A binder at this site has to hold on to a surface made largely of loops, where exposed backbone and charged side chains lie beside small hydrophobic patches. Any polar group it covers gives up water and needs a new partner. The target was the bacterial enzyme 2-amino-4-hydroxy-6-hydroxymethyldihydropteridine pyrophosphokinase, and the binder was an 88-residue miniprotein. Every structure and effect on binding below is a plausible estimate from a prediction model, not a measurement.

Target sequence: MTESPDPAGRRPGEETVTLGLGSNLGDRLASLRRGWAAVGALDGVRPLDCSGIWETAYVGPGGAQPPYLNACARIATVLAPRALLTALQRIERDCGRPPATHLRPRILDLDILLFGDRLVREPDLVIPHPRLRERAFVLEPLAELDPGLILPDSGLTVGAVRAIIRAAGGPPVRPLPGGTLAWDGNDG

Starting binder: DEDEKKYHAWFTLDIERNKEDNTVTVKIKLEYVNKDGEEVEIEAEGTVPRDNSPDGVKAAILIILNKMYDKADDESKKKIEKIMKALE

Backbone model:
Amino acid sequence: MTESPDPAGRRPGEETVTLGLGSNLGDRLASLRRGWAAVGALDGVRPLDCSGIWETAYVGPGGAQPPYLNACARIATVLAPRALLTALQRIERDCGRPPATHLRPRILDLDILLFGDRLVREPDLVIPHPRLRERAFVLEPLAELDPGLILPDSGLTVGAVRAIIRAAGGPPVRPLPGGTLAWDGNDG
Amino acid sequence: DEDEKKYHAWFTLDIERNKEDNTVTVKIKLEYVNKDGEEVEIEAEGTVPRDNSPDGVKAAILIILNKMYDKADDESKKKIEKIMKALE
């Protein structure tokens, strides 16, 4: 009946970019949803898909650290990596509360995890993102989205790295019941 | 941070493929708090003459994991064995 809902096909000049979205302060789910909507509204950006939302169960002394909500999403973009980073940083500022002092947690984190198969190492811009290989809260939503995705630095799949990090005994994460960035089920 | 180490094991995996030389550089670190409450940190690294295919990279990781294993205590060895199995 309808055309395929999958926007996986790239248009000329576009690259597929994988984003990490995170929040550990305030109405975390609303922050993620607002952030994703703002990303989709950027000129030169076309939303492709997103994972469900995952919660990191923080277990530690003090109990003062709020748990994170995390998701991964993919976009197609004609923006260069630095231009995309600048746009994401503006969204982080605009979608949240006033800029935090160094003692305040982050209301919305938008990270570039992967940018096609590029390897980038510049001041404040490293792709693949360093936390990608080290943190279950990135790997779980990413593996949900595309466990076969090849990481350009190692040549390993996301699924393989996820398995390694899980075997090492990293922090537990779990899906957030009912948590979605923007899915409304209209494909039904 | 230090509190996260007390409750979780942290495994850092840095891989650099050099396609021109057919080598793979692997750096690994395992950090955790053992059953006696002591902080453990074990590192291993090396550059291995392997092709840059996924199988070559996995083999390089296993070689460096074996270096880590050889110097690890019994509790760390159990963790490293789980990681090695996940590469299969």

In the starting model, the binder's N-terminal loop and first strand ran along the target, with further contacts from both binder helices. Each variant was made from the best design so far, called the parent, and compared with it.

As a result of R17L, predicted affinity decreased. Arg17, on the binder's first strand, had hydrogen-bonded to the backbone of target Pro152 and Asp153 while resting against Asp153 and Ser154. Leucine preserved the packing, but its side chain cannot donate hydrogen bonds, which probably explains the loss.

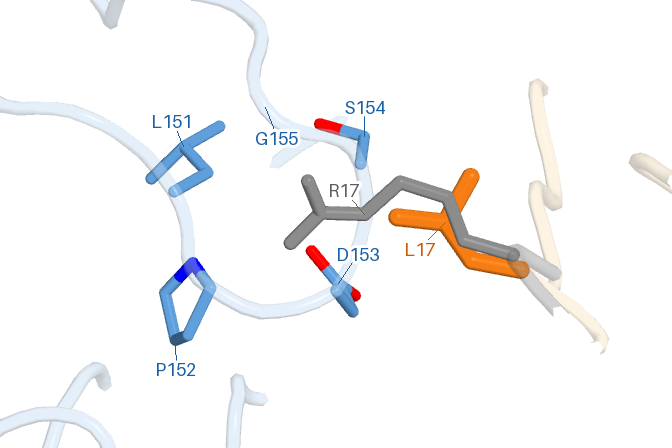
R17L beside target Pro152, Asp153 and Ser154, with the old side chain gray, the new one orange and target residues blue. In every panel, a dashed line is a polar contact in that particular model; only those that persist from model to model count as bonds in the text.

With P54L in the binder, the complex was predicted to be much less stable. Pro54, in the first helix, had only grazed target Gly155 and Leu156. The leucine variant could not be placed reliably on the target, so no contacts explain the drop.

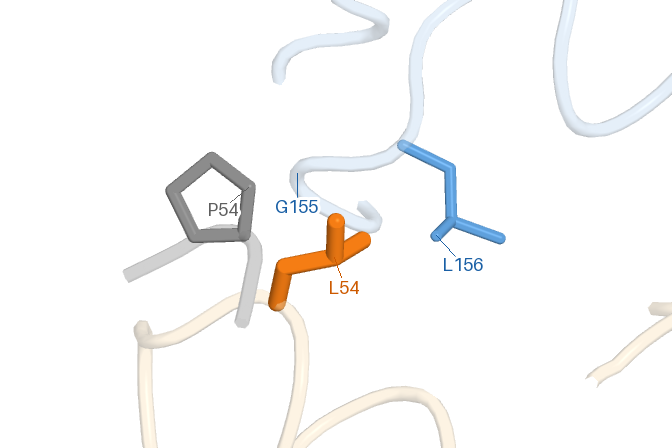
P54L near target Gly155 and Leu156.

The P54Q variant's predicted affinity was roughly maintained. Glutamine's amide hydrogen-bonded to the backbone of target Gly155, and binder Ile61 gained contact with target Leu156, while binder Arg17 stopped packing on Ser154. These changes may have cancelled out, and the parent stayed. Since glutamine is about as large as leucine, bulk alone is unlikely to explain the P54L result.

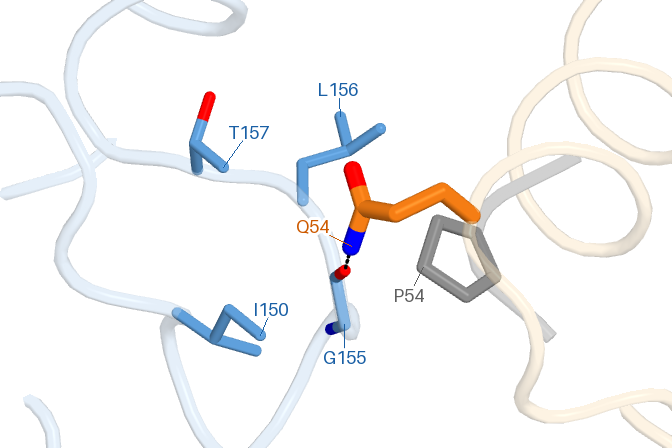
P54Q with target Gly155, Leu156 and Thr157.

Within the binder, the W10R replacement lowered the computed affinity. Trp10, on the first strand, had laid its broad ring against target Arg135 and Pro171. Arginine traded this for a salt bridge to target Glu134, and binder Arg17 lost its hydrogen bonds to the target backbone. An ion pair, which competes with water, was apparently poor compensation.

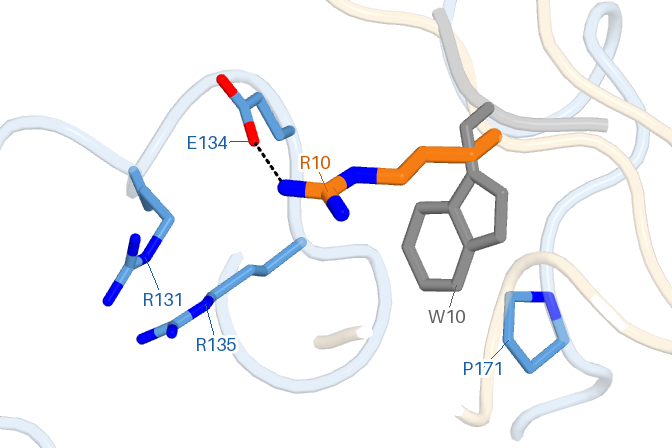
W10R among target Glu134, Arg135 and Pro171.

The binder was altered by Y7R, H8L, I15A and L87Y, and its modelled grip loosened greatly. Its loop residues Tyr7 and His8 had covered target Gly60–Pro61 and Gly170–Pro172, respectively. Ile15 on the strand had met target Ser154, and Leu87 in the second helix had met Ile164. No trustworthy binding geometry emerged, and the blame cannot be divided.

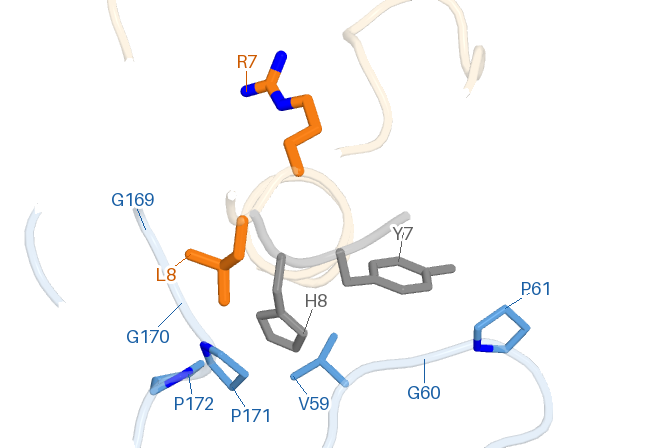
H8L and Y7R overlaid on the parent's pose, near target Gly60, Pro61 and Gly170–Pro172.

As a result of A9E, R17L, P54T and K58Q, expected affinity fell. Binder Ala9 had paired backbone to backbone with target Gly169, whereas glutamate merely brushed that region. Leu17 again packed without hydrogen bonding. In the first helix, Thr54 made only a glancing contact with target Gly155, and Gln58 leaned on Leu156 as lysine had. R17L had been unfavorable alone, so the others need not have contributed.

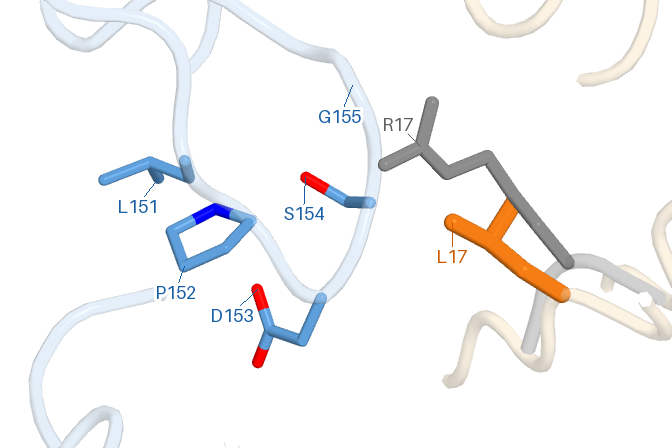
R17L next to target Pro152, Asp153 and Ser154.

Once the binder acquired F11M, the complex was predicted to be more stable. Phe11, on the first strand, had sat against Ile164 and Ala168 of a target helix. Methionine kept those contacts and also reached Ile165, probably because a flexible hydrophobic chain follows this surface better than a rigid ring. This variant became the parent.

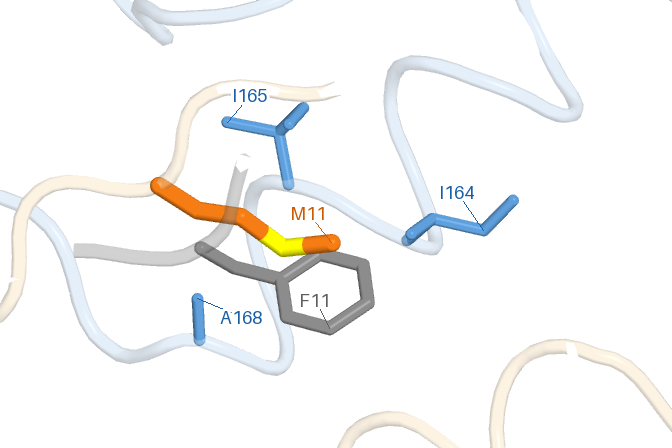
F11M against target Ile164, Ile165 and Ala168.

The S53I variant's predicted affinity decreased. Ser53, in the loop before the binder's first helix, had no persistent target contact. Isoleucine reached target Ser154, while binder Arg17 lost its packing there. Binder Trp10 and Pro54 gained contacts with target Val59 and Gly155, respectively. Isoleucine may have crowded the arginine, but the contacts do not settle the cause.

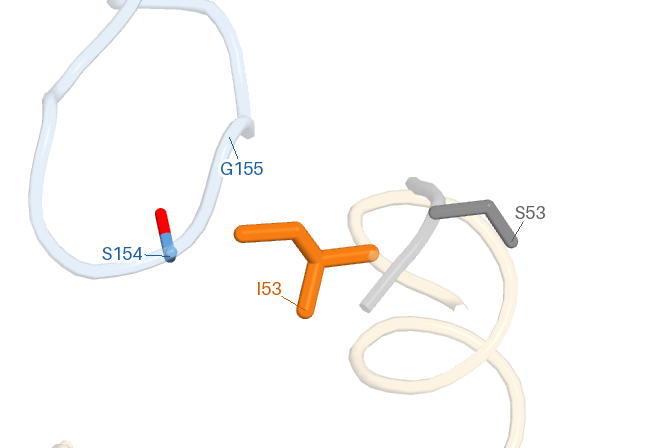
S53I beside target Ser154 and Gly155.

Within the binder, the R17K replacement sharply reduced the computed affinity. Lysine kept the positive charge and a hydrogen bond to the backbone of target Asp153, but lost the bond to Pro152 and the packing on Asp153 and Ser154. Binder Trp10 gained contact with target Val59. Leucine had retained the packing and cost less, which suggests that lying against this loop mattered alongside hydrogen bonding.

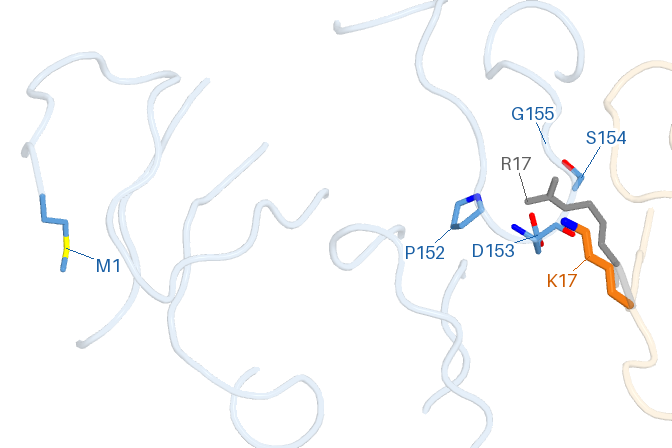
R17K with target Pro152, Asp153 and Ser154.

The binder was altered by E4D, H8F, W10Q and R17K, and its predicted hold became much weaker. In its N-terminal loop, Asp4 gained packing on target Val59 and Gly60, and Phe8 extended histidine's contacts to Val59 and Pro172. However, Gln10 gave up tryptophan's packing and only skimmed target Glu134, while Lys17 had no lasting contact. Binder Met11, Asp14 and Val57 also lost contacts with target Ile165, Arg121 and Ser154, respectively. R17K could account for much of this, and any benefit from the loop replacements was hidden.

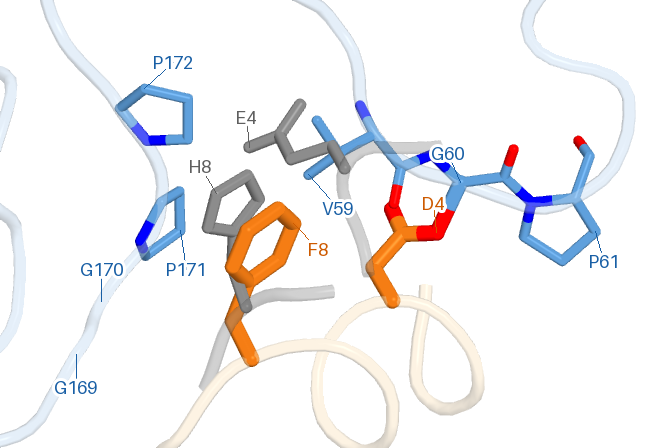
H8F and E4D near target Val59, Gly60 and Gly170–Pro172.

As a result of D3L, M11T, I15R and K58I, predicted affinity dropped steeply. Binder Asp3 had made no stable contact, but Met11, Ile15 and Lys58 had packed on the target's helix, Ser154 and Leu156, respectively. Threonine is plausibly too short and polar to stand in for methionine, though the variant's placement was too uncertain to check.

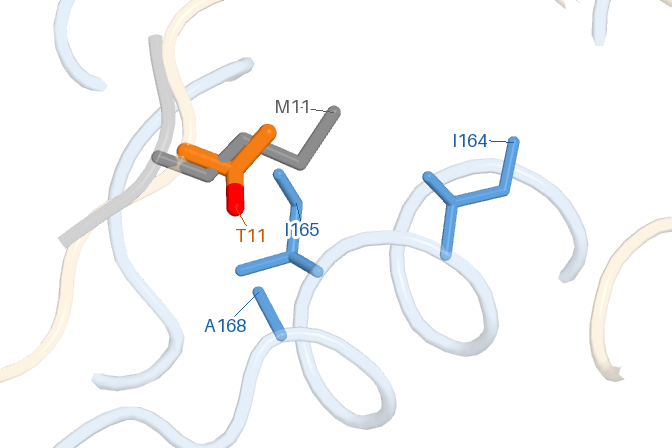
M11T overlaid on the parent's pose, by target Ile164, Ile165 and Ala168.

With D1F in the binder, the complex was expected to be about as stable as before. The N-terminal aspartate had scarcely reached target Gln65, and phenylalanine found no regular partner. A hydrophobic ring presumably adds little when it has nothing to settle against. The parent was kept.

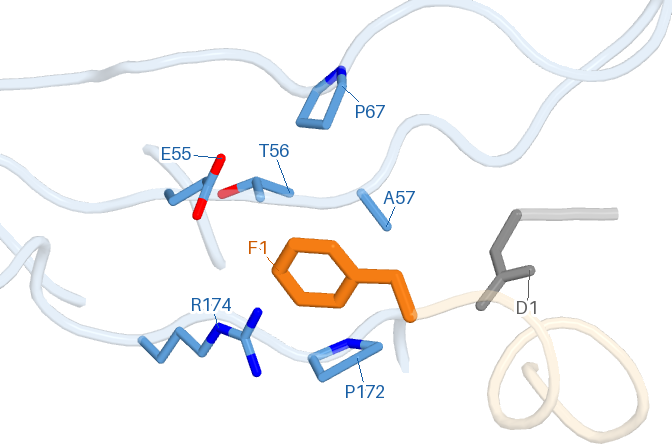
D1F with the parent overlaid on the variant's pose, near target Glu55–Ala57, Pro67 and Pro172.

The E2M, E4I, A9E and M11P variant's computed affinity decreased greatly, and it had no dependable docked position. Binder Glu2 and Glu4 had made little or no contact, whereas Ala9 had bonded to target Gly169 and Met11 had covered the target helix. Proline lacks a backbone NH and tends to disrupt strands, making M11P a reasonable but unproven suspect.

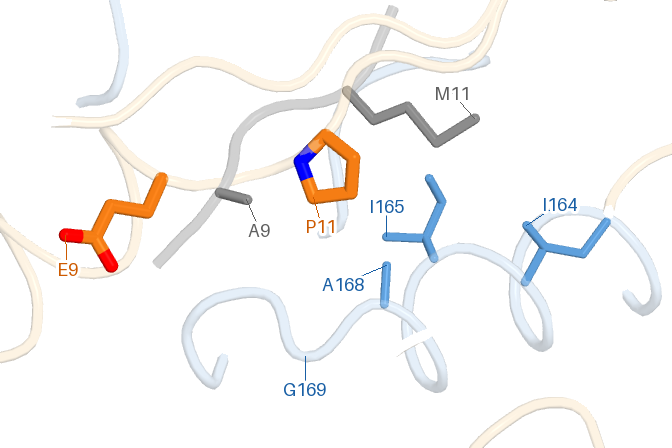
M11P and A9E near target Ile164, Ile165, Ala168 and Gly169.

Within the binder, the R17S replacement markedly lowered the predicted affinity. Serine kept neither the hydrogen bonds nor the packing on the target's Pro152–Ser154 loop, presumably being too short. Of the residues tried alone here, only arginine supplied both.

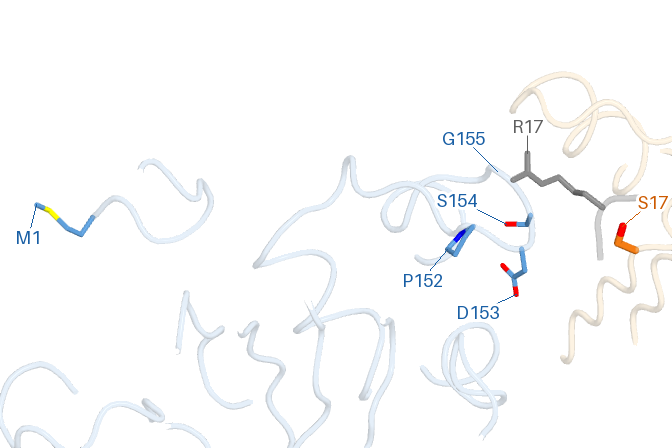
R17S facing target Pro152, Asp153 and Ser154.

The binder was altered by E2W, A9V, M11F and P54L, and its modelled grip was far looser, with no credible arrangement on the target. Binder Glu2 had lacked a partner, and Ala9 had bonded to target Gly169. M11F undid the earlier gain at the target helix, and P54L had been very damaging alone, so this result says little about the other replacements.

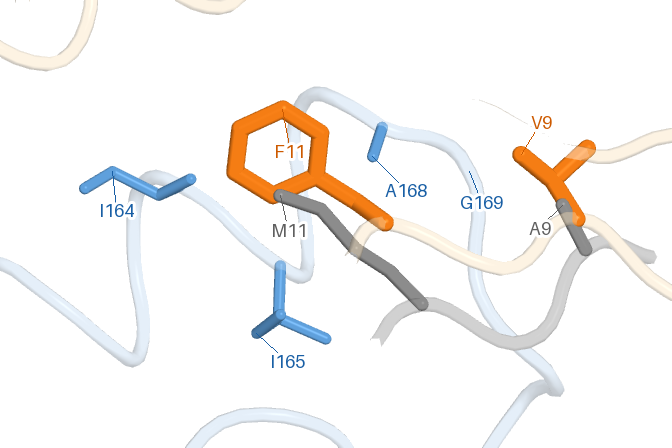
M11F and A9V by target Ile164, Ile165, Ala168 and Gly169.

As a result of K5Y, H8L, A9Y and R17Y, expected affinity fell a long way. Binder Lys5 had been free of steady contacts, but His8 and Ala9 had engaged the target's Gly169–Pro171 loop. Tyrosine at 17 was unlikely to reproduce arginine's interactions, although the model left the binding geometry unresolved and no single cause can be assigned.

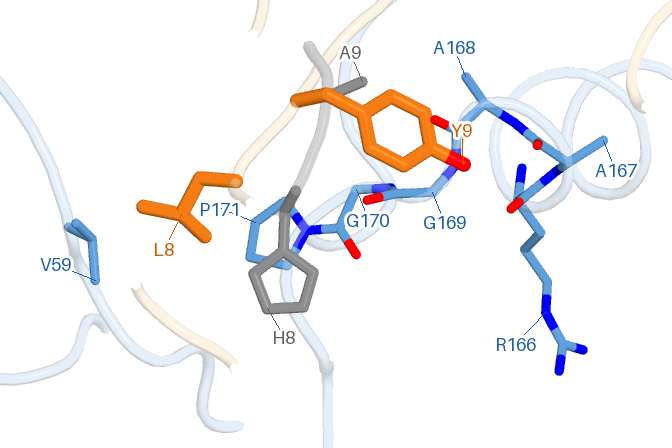
A9Y and H8L overlaid on the parent's pose, near target Val59 and Ala168–Pro171.

Once the binder acquired A44S, N66R, K79R and L87V, the complex was predicted to be more stable. Position 44 in the third strand and position 66 in the first helix remained without steady target contacts. In the second helix, Arg79 lightly touched target Ala168, and the smaller Val87 still packed on Ile164.

Elsewhere, binder Trp10 gained contact with target Tyr58, while binder Leu13 packed on Ile164 and its hydrogen bond with Arg133 became a backbone-to-backbone one. Binder Asp14 lost its salt bridge to target Arg121, and binder Val57 left Ser154. The first strand may have seated better, but no individual replacement can be credited. All four were carried into the new parent.

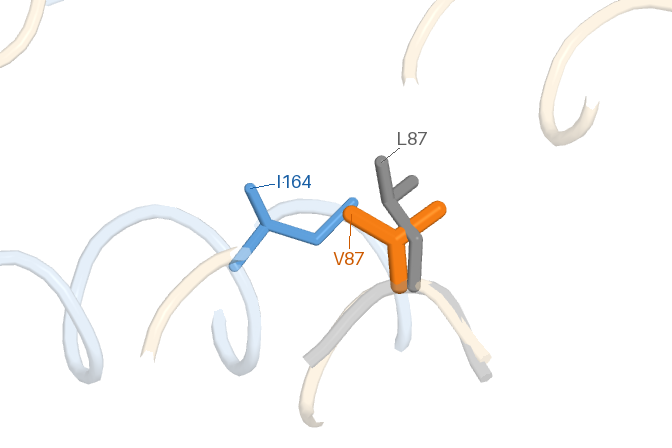
L87V against target Ile164.

The P54G variant's predicted affinity decreased. Glycine stayed in marginal contact with target Ser154–Leu156. Binder Ile15 and Val57 gained packing on target Arg133 and Ser154, respectively, but binder Trp10 lost target Phe137, and Leu13 lost Ile164 and reverted to its earlier hydrogen bond with Arg133. Glycine's flexibility may have let the interface shift, though that would not explain leucine's effect here. The parent was retained.

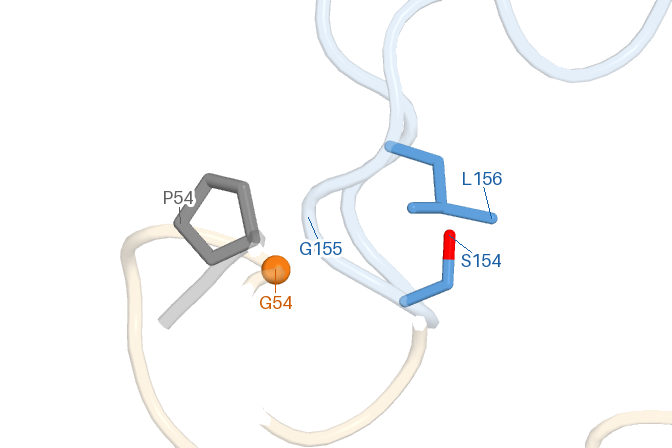
P54G near target Ser154, Gly155 and Leu156.

The best design overall carried F11M, A44S, N66R, K79R and L87V. It was predicted to bind far better than the starting design, with a confidently modelled interface.

Final binder: DEDEKKYHAWMTLDIERNKEDNTVTVKIKLEYVNKDGEEVEIESEGTVPRDNSPDGVKAAILIILRKMYDKADDESKKRIEKIMKAVE

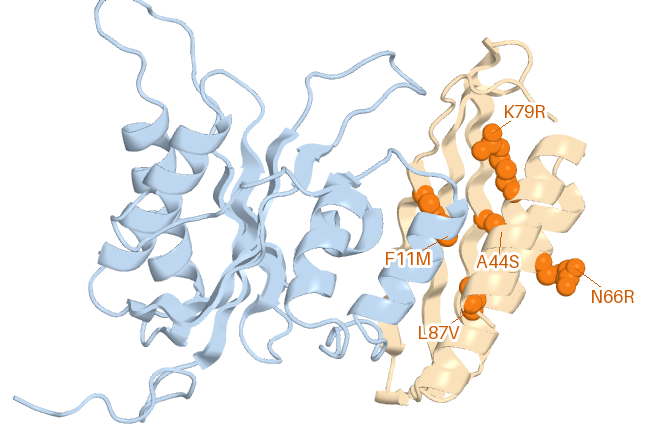
The whole final complex, with the target pale blue, the binder pale orange and side chains that differ from the start as orange spheres.

For this target, the predictions favored an extended binder segment combining backbone hydrogen bonds with well-fitted side chains. Binder His8, Ala9 and Leu13 paired with the backbone of target Val59, Gly169 and Arg133, respectively. Position 10 suited a large aromatic ring, with tryptophan meeting target Tyr58, Pro61, Arg135 and Phe137. Position 11 suited flexible, hydrophobic methionine against Ile164, Ile165 and Ala168. Position 17 called for arginine, which both packed on and hydrogen-bonded to the target's Pro152–Ser154 loop.

Supporting contacts, not tested individually, included binder Asp14's salt bridge to target Arg133, binder Val57 and Lys58 on target Leu156, and binder Ile83 and Val87 on the target helix. The predictions argued against leucine, lysine or serine at binder position 17, arginine at 10, isoleucine at 53, and leucine or glycine at 54, where proline or glutamine served about equally well.